Tuning an antibody against a Bacteroidales DUF3876 protein

The starting design is an antibody Fv modelled against a DUF3876 domain-containing protein from Bacteroidales. Everything said here about structures and binding outcomes comes from computation, not measurement.

Target: MKRKINHPNTPRLMKRIKKDYLFFNLFSIVGTWESINLNPTVIIYRNDKEYLLSIIYVSETTKQASPATYEIQQDGSQYFIATASKRLYVDYDSAKDVLSISSLGDYLRN

Starting design: VH: QVQLVQSGAEVKKPGASVKVSCKASGYVGKKELIHWVRQAPGQGLEWMGYILPARGWTKYNEKFRGKATMTSDTSASTAYMELSSLRSDDTAVYYCARRGSKSRSFEYWGQGTTVTVSS VL: DIVMTQSPSTLSASVGDRVTITCKASQDVSKYLAWYQQKPGKAPKLLISDATTLESGVPSRFSGSGSGTEFTLTISSLQPDDFATYFCQQDYETPWTFGQGTKLEIK

Predicted structure:
Amino acid sequence: MKRKINHPNTPRLMKRIKKDYLFFNLFSIVGTWESINLNPTVIIYRNDKEYLLSIIYVSETTKQASPATYEIQQDGSQYFIATASKRLYVDYDSAKDVLSISSLGDYLRN
Amino acid sequence: QVQLVQSGAEVKKPGASVKVSCKASGYVGKKELIHWVRQAPGQGLEWMGYILPARGWTKYNEKFRGKATMTSDTSASTAYMELSSLRSDDTAVYYCARRGSKSRSFEYWGQGTTVTVSS
Amino acid sequence: DIVMTQSPSTLSASVGDRVTITCKASQDVSKYLAWYQQKPGKAPKLLISDATTLESGVPSRFSGSGSGTEFTLTISSLQPDDFATYFCQQDYETPWTFGQGTKLEIK
Repeated sequence: MKRKINHPNTPRLMKRIKKDYLFFNLFSIVGTWESINLNPTVIIYRNDKEYLLSIIYVSETTKQASPATYEIQQDGSQYFIATASKRLYVDYDSAKDVLSISSLGDYLRN
Repeated sequence: QVQLVQSGAEVKKPGASVKVSCKASGYVGKKELIHWVRQAPGQGLEWMGYILPARGWTKYNEKFRGKATMTSDTSASTAYMELSSLRSDDTAVYYCARRGSKSRSFEYWGQGTTVTVSS
Repeated sequence: DIVMTQSPSTLSASVGDRVTITCKASQDVSKYLAWYQQKPGKAPKLLISDATTLESGVPSRFSGSGSGTEFTLTISSLQPDDFATYFCQQDYETPWTFGQGTKLEIK
């Protein structure tokens, strides 16, 4: 029963009713995502019971890839990752197949 | 080589609408964004939003949501920006623009389309 | 929205002068700062991307510097062709925003 997904009772349900946002399933966004804004590649994958998001930084100097990996968490009807400095919200448009991550912007997959 | 060619100047009355076109010569890749930028007379530049023609995906500057509608026709390599319910303060030059391959900055600009709204 | 503030608003200089235009961002925009030149009746022309990268075909007398919140465009030896308005722009996060412009008058 221990999940970070919204419990069905009371405050969160009322919030969803007042703010009619569409909710998507995290397995729908598993894959390798390329930025349309020249931001780092993002890889979303499942680890047992958790969904993880890795931002793949590439050093301009060494050309080495340095992944930063975060658990995708849920706050009401919104998914996010918690970086050291701030939360980045993860959104997905299923009709267009576009992933959006706060200041990282919009992403496409093959 | 990338070229952006826009439709000609428009003169409209308040309450009308206008649709500006931006034809991109050559390749429209799956990551190719077409941006729209406005410049009111004697004013600076304002980013209005973009469209990803390959997906029909749009992102608007909230300031222009409901005023501007961005669409595209991929078969014609053309992006469109429609302004609705025109007012005199919609008078401006409207540019389409694209980034270059190595930066987010706008390397390619259309020649601009002057829209004049007057009674 | 990230506010971009240019100074000065108008700058008068003579051919051969070294000219400096400053752009300040209300938030850290990292390297994501562009400089454009615009002449009357023409579209903007990209000069500098990523704060310091000179675009192809732009004369080497143009240079950009800075990161974070403060940026500078420098013209090392002003030429008659450099008479124009200059805009900075952050492309760090949407909505992308421009400075108000600096009009460079030659005299």

Numbering is sequential along each chain. Heavy-chain Y50 and W57 hydrogen-bond to target strand residue D106, and heavy-chain K59 forms a salt bridge with it. W57 also covers target D93, K96 and V98, while heavy-chain L52 and R55 rest against target L108. Heavy-chain L33, Y50, R99 and R104 meet the target loop running from I36 to N39. Each candidate is made from the incumbent, the best design so far, and compared with it.

How do the heavy-chain edits K to L at position 31, R to Q at position 55 and R to L at position 99 affect the bound state?

Prediction: It is greatly destabilised. R55 had hydrogen-bonded to the backbone of target K96 and D97, and R99 had touched target L38. The candidate, stripped of three positive charges, cannot be placed reliably, and no single edit can be blamed.

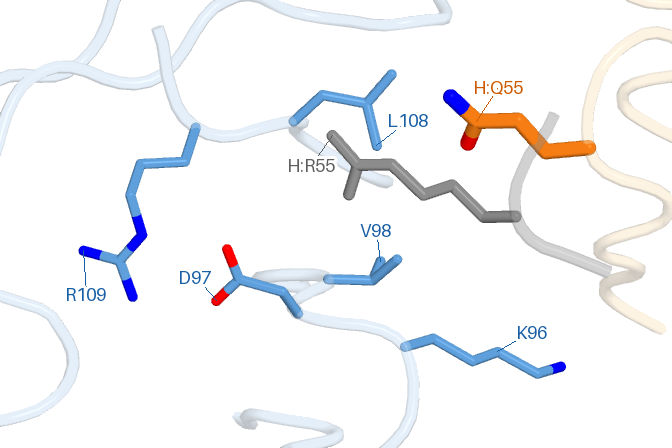
Heavy-chain R to Q at position 55 near target K96, D97 and L108, with the old side chain gray, the new orange and target residues blue. Each close-up shows one of several predicted models, with close polar atoms joined by dashes; the discussion ignores those that don't recur across predictions.

Would heavy-chain K to R at position 102 bind better or worse than the incumbent?

Prediction: Neither; about the same. Both positive side chains only graze target L38, so the incumbent stays.

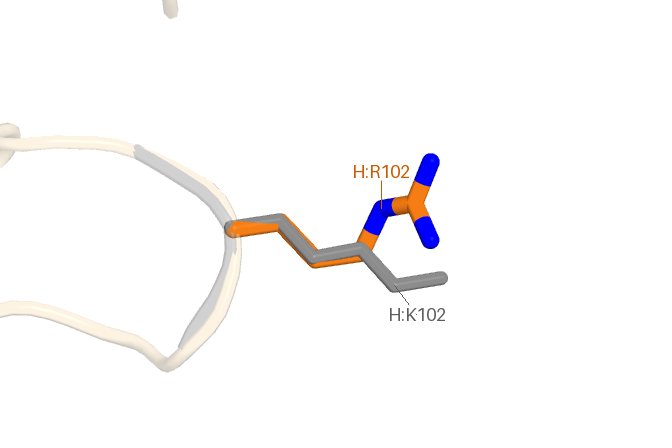
Heavy-chain K to R at position 102, old binder overlaid on the new pose, with no target residue near enough to draw.

Would heavy-chain Y to F at position 50 hurt the binder's grip?

Prediction: Yes, it would weaken binding. The ring still meets target I36 but lacks the hydroxyl that bonded to target D106. Heavy-chain W57 also loses its D106 bond, suggesting a shared polar network.

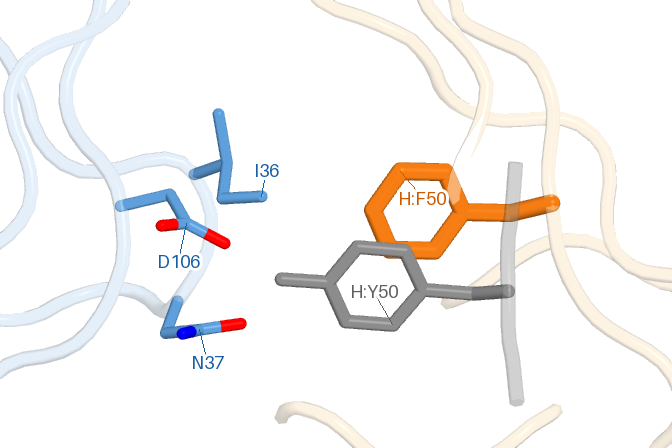
Heavy-chain Y to F at position 50, with target I36, N37 and D106.

True or false: heavy-chain W to Y at position 57 makes a weaker binder.

Prediction: False, it becomes stronger, and the edit is kept. Tyrosine gives up target D93 but retains K96, V98 and the hydrogen bond to D106. The smaller ring may fit more comfortably, though the contacts do not explain the gain.

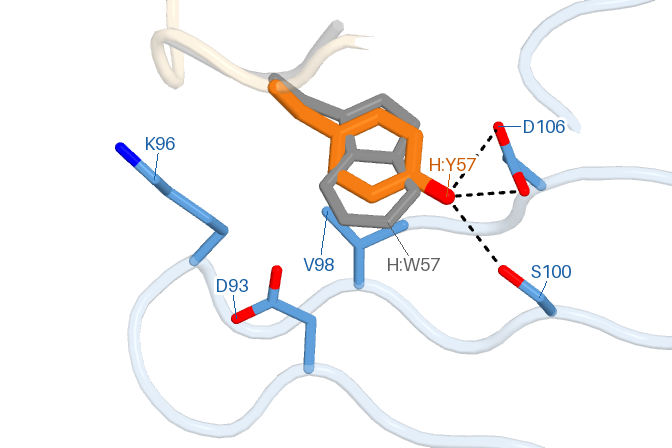
Heavy-chain W to Y at position 57, with target D93, K96, V98 and D106.

Is the candidate with heavy-chain L to V at position 33, T to A at position 58 and K to T at position 102 better, worse or the same?

Prediction: Better, and all three edits carry forward. V33 draws back from target I36, A58 makes no lasting contact and T102 only grazes target L38. The benefit may be indirect: heavy-chain R55 now lies against target K96 and V98, and the heavy-chain G56 backbone bonds to K96.

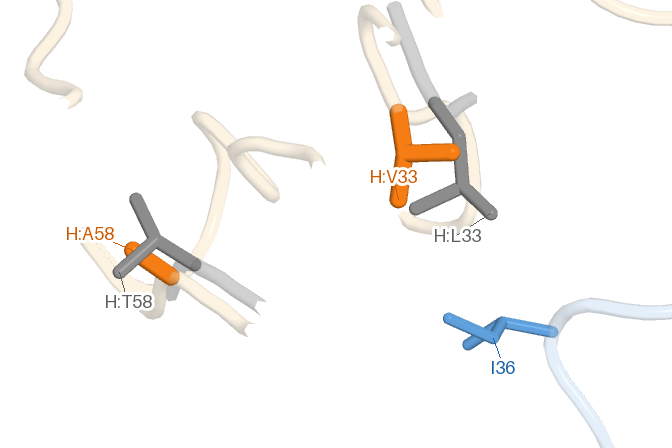
Heavy-chain L to V at position 33 and T to A at position 58, with target I36.

What happens to the bound state with heavy-chain R to K at position 55, Y to F at position 57 and R to P at position 99?

Prediction: It is greatly destabilised. Each edit removes hydrogen bonding: position 55 to the backbone of target K96 and R109, 57 to target D106, and 99 to the backbone of target I36. Proline also leaves target L38 and may distort the binder's loop.

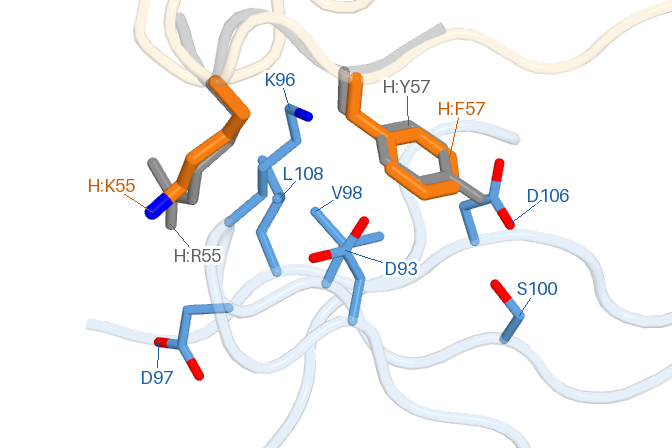
Heavy-chain Y to F at position 57 and R to K at position 55, with target K96, V98 and D106.

Would heavy-chain R to Q at position 104 bind better or worse?

Prediction: Worse than the incumbent. Glutamine holds target N37 but loses L38 and the hydrogen bond to N39. The pose shifts, and heavy-chain R99 releases the target I36 backbone. This loop may prefer a longer, positive side chain.

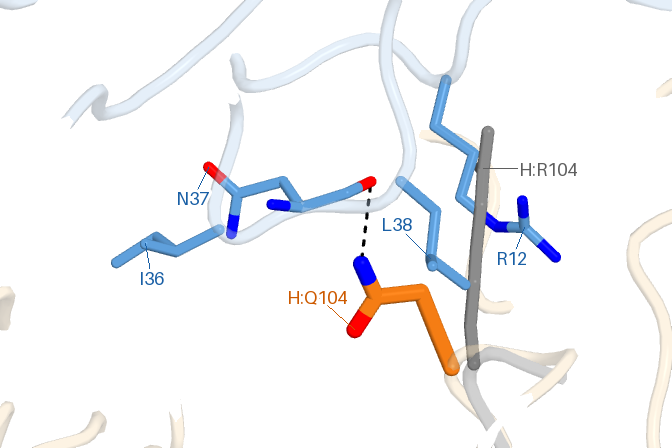
Heavy-chain R to Q at position 104, old binder overlaid on the new pose, with target I36, N37 and L38.

Would heavy-chain Y to S at position 57 hurt the grip?

Prediction: Yes, severely. Serine seems too short to cover target K96 and V98 or bond to D106 as tyrosine did. New contacts elsewhere do not compensate.

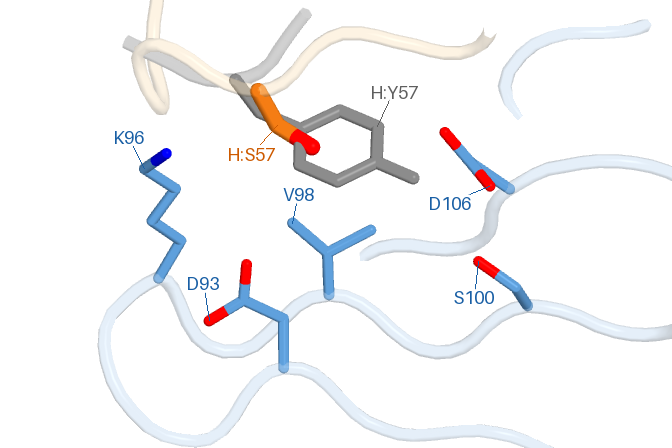
Heavy-chain Y to S at position 57, with target K96, V98 and D106.

True or false: heavy-chain Y to E at position 50 makes a weaker binder.

Prediction: True, far weaker. A ring that touched target I36 and bonded to D106 becomes a negative charge beside that aspartate, probably repelling it. Heavy-chain Y57 loses its D106 bond too.

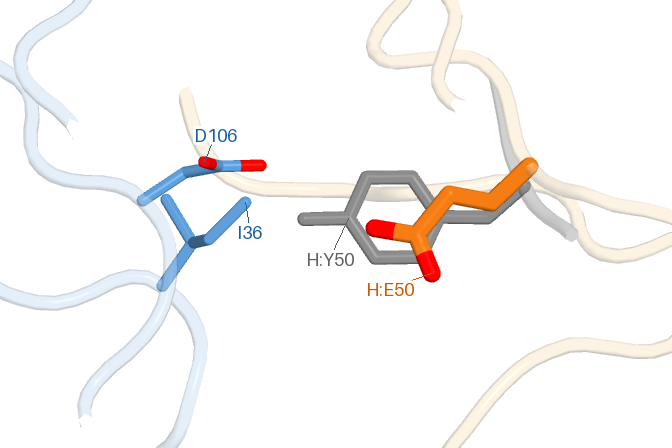
Heavy-chain Y to E at position 50, with target I36 and D106.

Is binding better, worse or the same with heavy-chain K to R at position 31 and G to I at position 56, plus light-chain E to D at position 93?

Prediction: Worse. R31 adds contacts with target E34, S35 and I36, and I56 keeps the backbone bond to target K96, but the shorter light-chain D93 loses a salt bridge to target K86. That loss, or replacing a flexible glycine, may outweigh the additions.

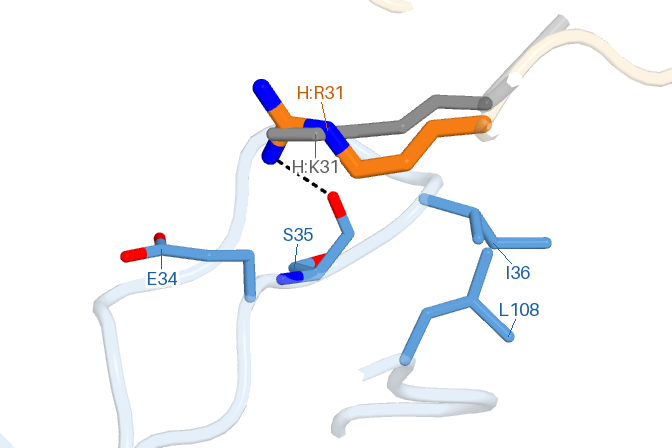
Heavy-chain K to R at position 31, with target E34, S35, I36 and L108.

How does the bound state respond to heavy-chain Y to F at position 57 and R to H at position 99, plus light-chain V to I at position 29?

Prediction: It is destabilised. F57 keeps its packing but cannot hydrogen-bond to target D106, and H99 scarcely reaches target I36 and L38, which arginine held. These are likelier causes than position 29, which has no lasting target contact either way.

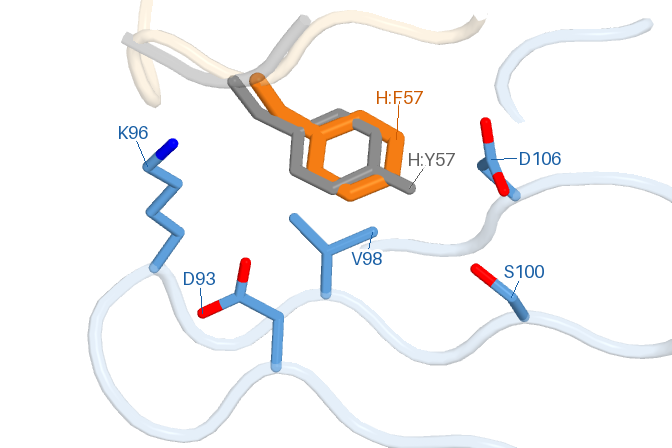
Heavy-chain Y to F at position 57, with target K96, V98 and D106.

Would heavy-chain L to Q at position 52 bind better or worse?

Prediction: Worse than the incumbent. Both residues touch target L108, but a polar amide is probably a poorer partner for leucine. The salt bridge from light-chain E93 to target K86 also disappears.

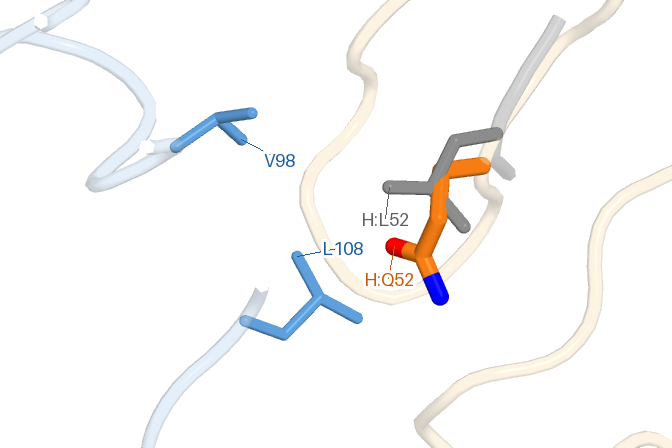
Heavy-chain L to Q at position 52, with target V98 and L108.

Would the grip suffer from heavy-chain R to V at position 55, Y to F at position 57, R to S at position 99 and T to S at position 102?

Prediction: Yes, binding would weaken greatly. V55 loses arginine's bonds to the target backbone, F57 loses the bond to target D106, and S99 lets go of target I36 and L38. Position 102 stays marginal. The individual costs cannot be separated.

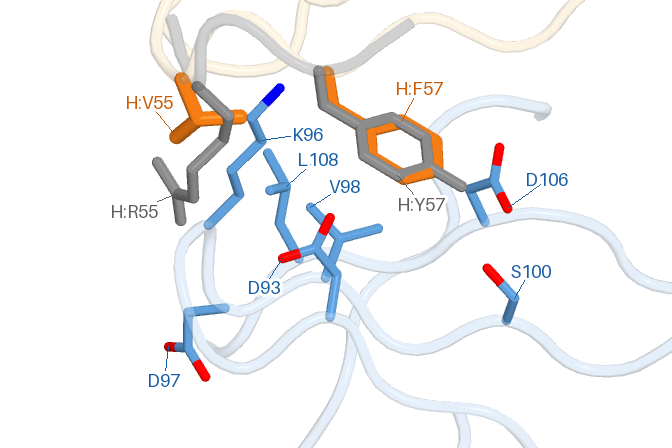
Heavy-chain Y to F at position 57 and R to V at position 55, with target K96, V98 and D106.

True or false: heavy-chain R to V at position 55 and R to K at position 104, with light-chain D to N at position 91 and W to Y at position 96, make a weaker binder.

Prediction: False, it becomes stronger, and all four edits are kept. Light-chain Y96 hydrogen-bonds to target N37, which tryptophan merely touched, and heavy-chain R99 gains a bond there too. K104 preserves the bonds to target N37 and N39, V55 keeps only target L108, and N91 has no lasting contact. Better pairing with the N37 amide may outweigh the losses, which include the bond from heavy-chain Y57 to target D106.

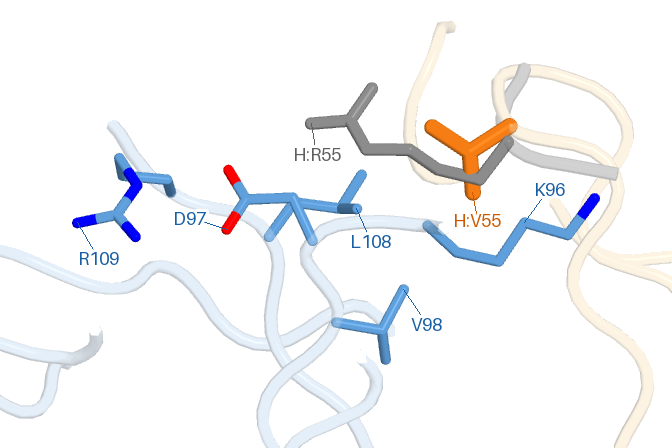
Heavy-chain R to V at position 55, with target K96, V98, L108 and R109.

Is heavy-chain Y to K at position 50 better, worse or the same for binding?

Prediction: Worse. A salt bridge replaces the hydrogen bond to target D106, but heavy-chain V55 leaves target L108 and heavy-chain K104 loses its bond to the target N37 backbone. Opposite charge alone seems a poor substitute for tyrosine's shape.

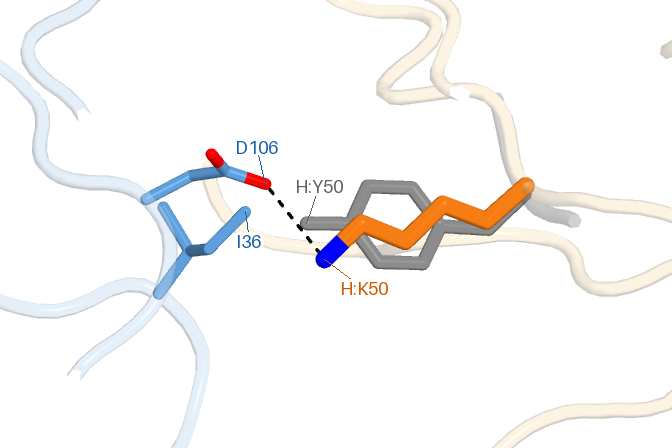
Heavy-chain Y to K at position 50, with target I36 and D106.

How is the bound state affected by heavy-chain K to Y at position 31, Y to R at position 50, R to W at position 99 and K to H at position 104?

Prediction: It is greatly destabilised. Y31 trades target I36 for E34 and L108, and R50 forms a salt bridge with target D106. W99 and H104 still touch the target loop, but the hydrogen bonds to I36, N37 and N39 vanish, a loss that a new bond to the L38 backbone probably cannot repay.

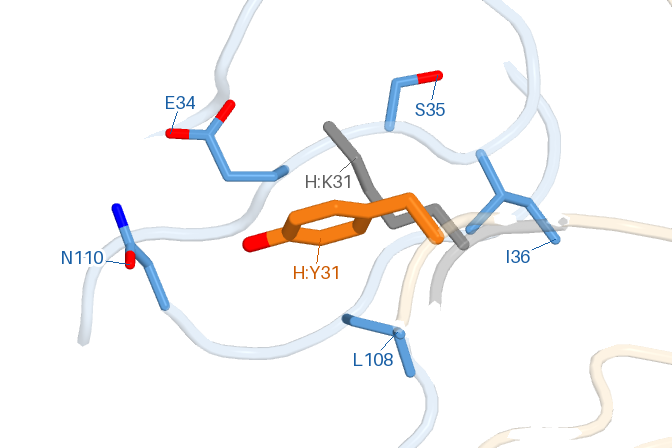
Heavy-chain K to Y at position 31, with target E34, I36 and L108.

Would a candidate with heavy-chain V to A at position 33 and S to A at position 103, plus light-chain Y to P at position 92, bind better or worse?

Prediction: Worse than the incumbent. Both heavy-chain positions only skim the target before and after. Proline gives up tyrosine's packing against target S103, and heavy-chain R99 loses its bond to target N37; either could contribute.

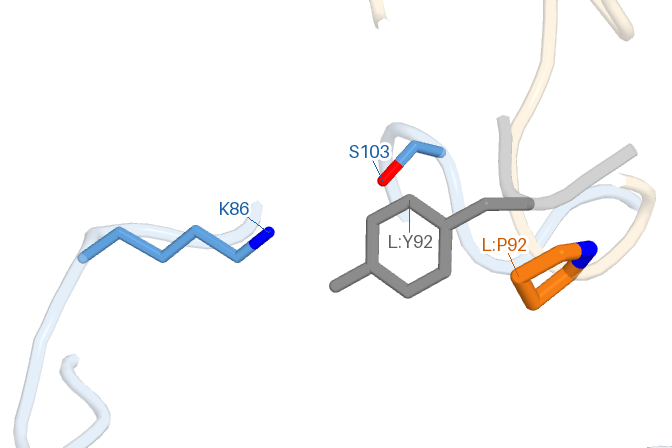
Light-chain Y to P at position 92, with target K86 and S103.

Would heavy-chain Y to R at position 50 and K to V at position 104, plus light-chain Y to D at position 96, hurt the grip?

Prediction: Yes, severely. R50 pairs with target D106, but V104 lacks lysine's hydrogen bonds to target N37 and N39. Light-chain D96 and heavy-chain R99 also fail to bond to N37, again suggesting that this loop needs polar partners.

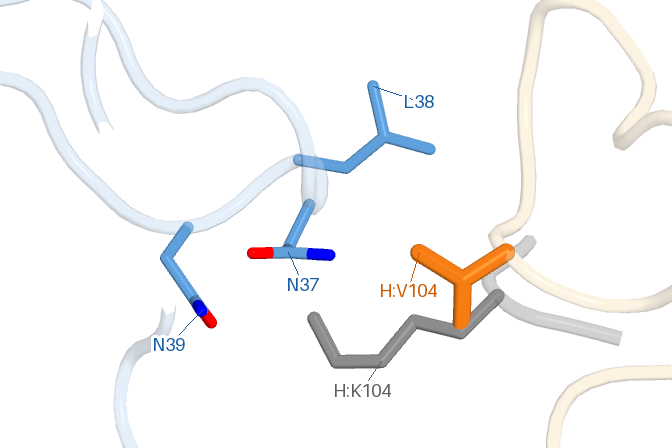
Heavy-chain K to V at position 104, with target N37, L38 and N39.

The last incumbent is the best design, with a confidently modelled interface and far better predicted binding than the start. It carries heavy-chain V33, V55, Y57, A58, T102 and K104, and light-chain N91 and Y96.

Final design: VH: QVQLVQSGAEVKKPGASVKVSCKASGYVGKKEVIHWVRQAPGQGLEWMGYILPAVGYAKYNEKFRGKATMTSDTSASTAYMELSSLRSDDTAVYYCARRGSTSKSFEYWGQGTTVTVSS VL: DIVMTQSPSTLSASVGDRVTITCKASQDVSKYLAWYQQKPGKAPKLLISDATTLESGVPSRFSGSGSGTEFTLTISSLQPDDFATYFCQQNYETPYTFGQGTKLEIK

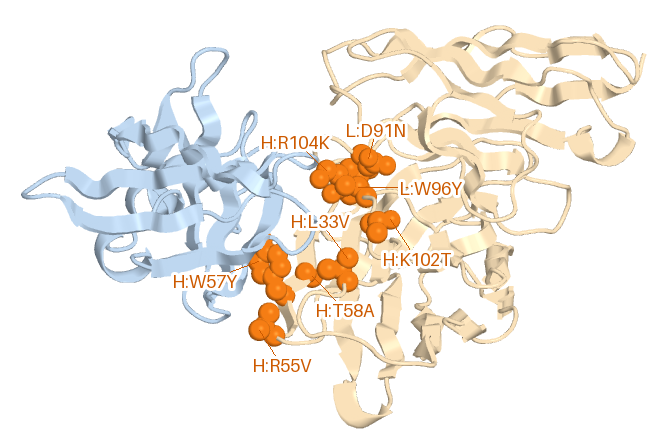
The final complex, with the target pale blue, the binder pale orange and side chains that differ from the start as orange spheres.

The predictions favor holding two patches. Around target D106, they favor tyrosine at heavy-chain positions 50 and 57, the first offering a hydroxyl and the second a ring over target K96 and V98, with heavy-chain K59 supplying a salt bridge. Target L108 suits nonpolar heavy-chain L52. At the target loop from I36 to N39, they favor long, positive hydrogen-bond donors at heavy-chain positions 99 and 104, accompanied by light-chain Y96, while light-chain Y92 covers target S103.

They disfavor phenylalanine or a charge, especially an acid, at heavy-chain position 50, a polar amide at 52, a tiny side chain at 57 and glutamine at 104. Every candidate replacing heavy-chain R99 is also predicted to bind worse, though always alongside other edits.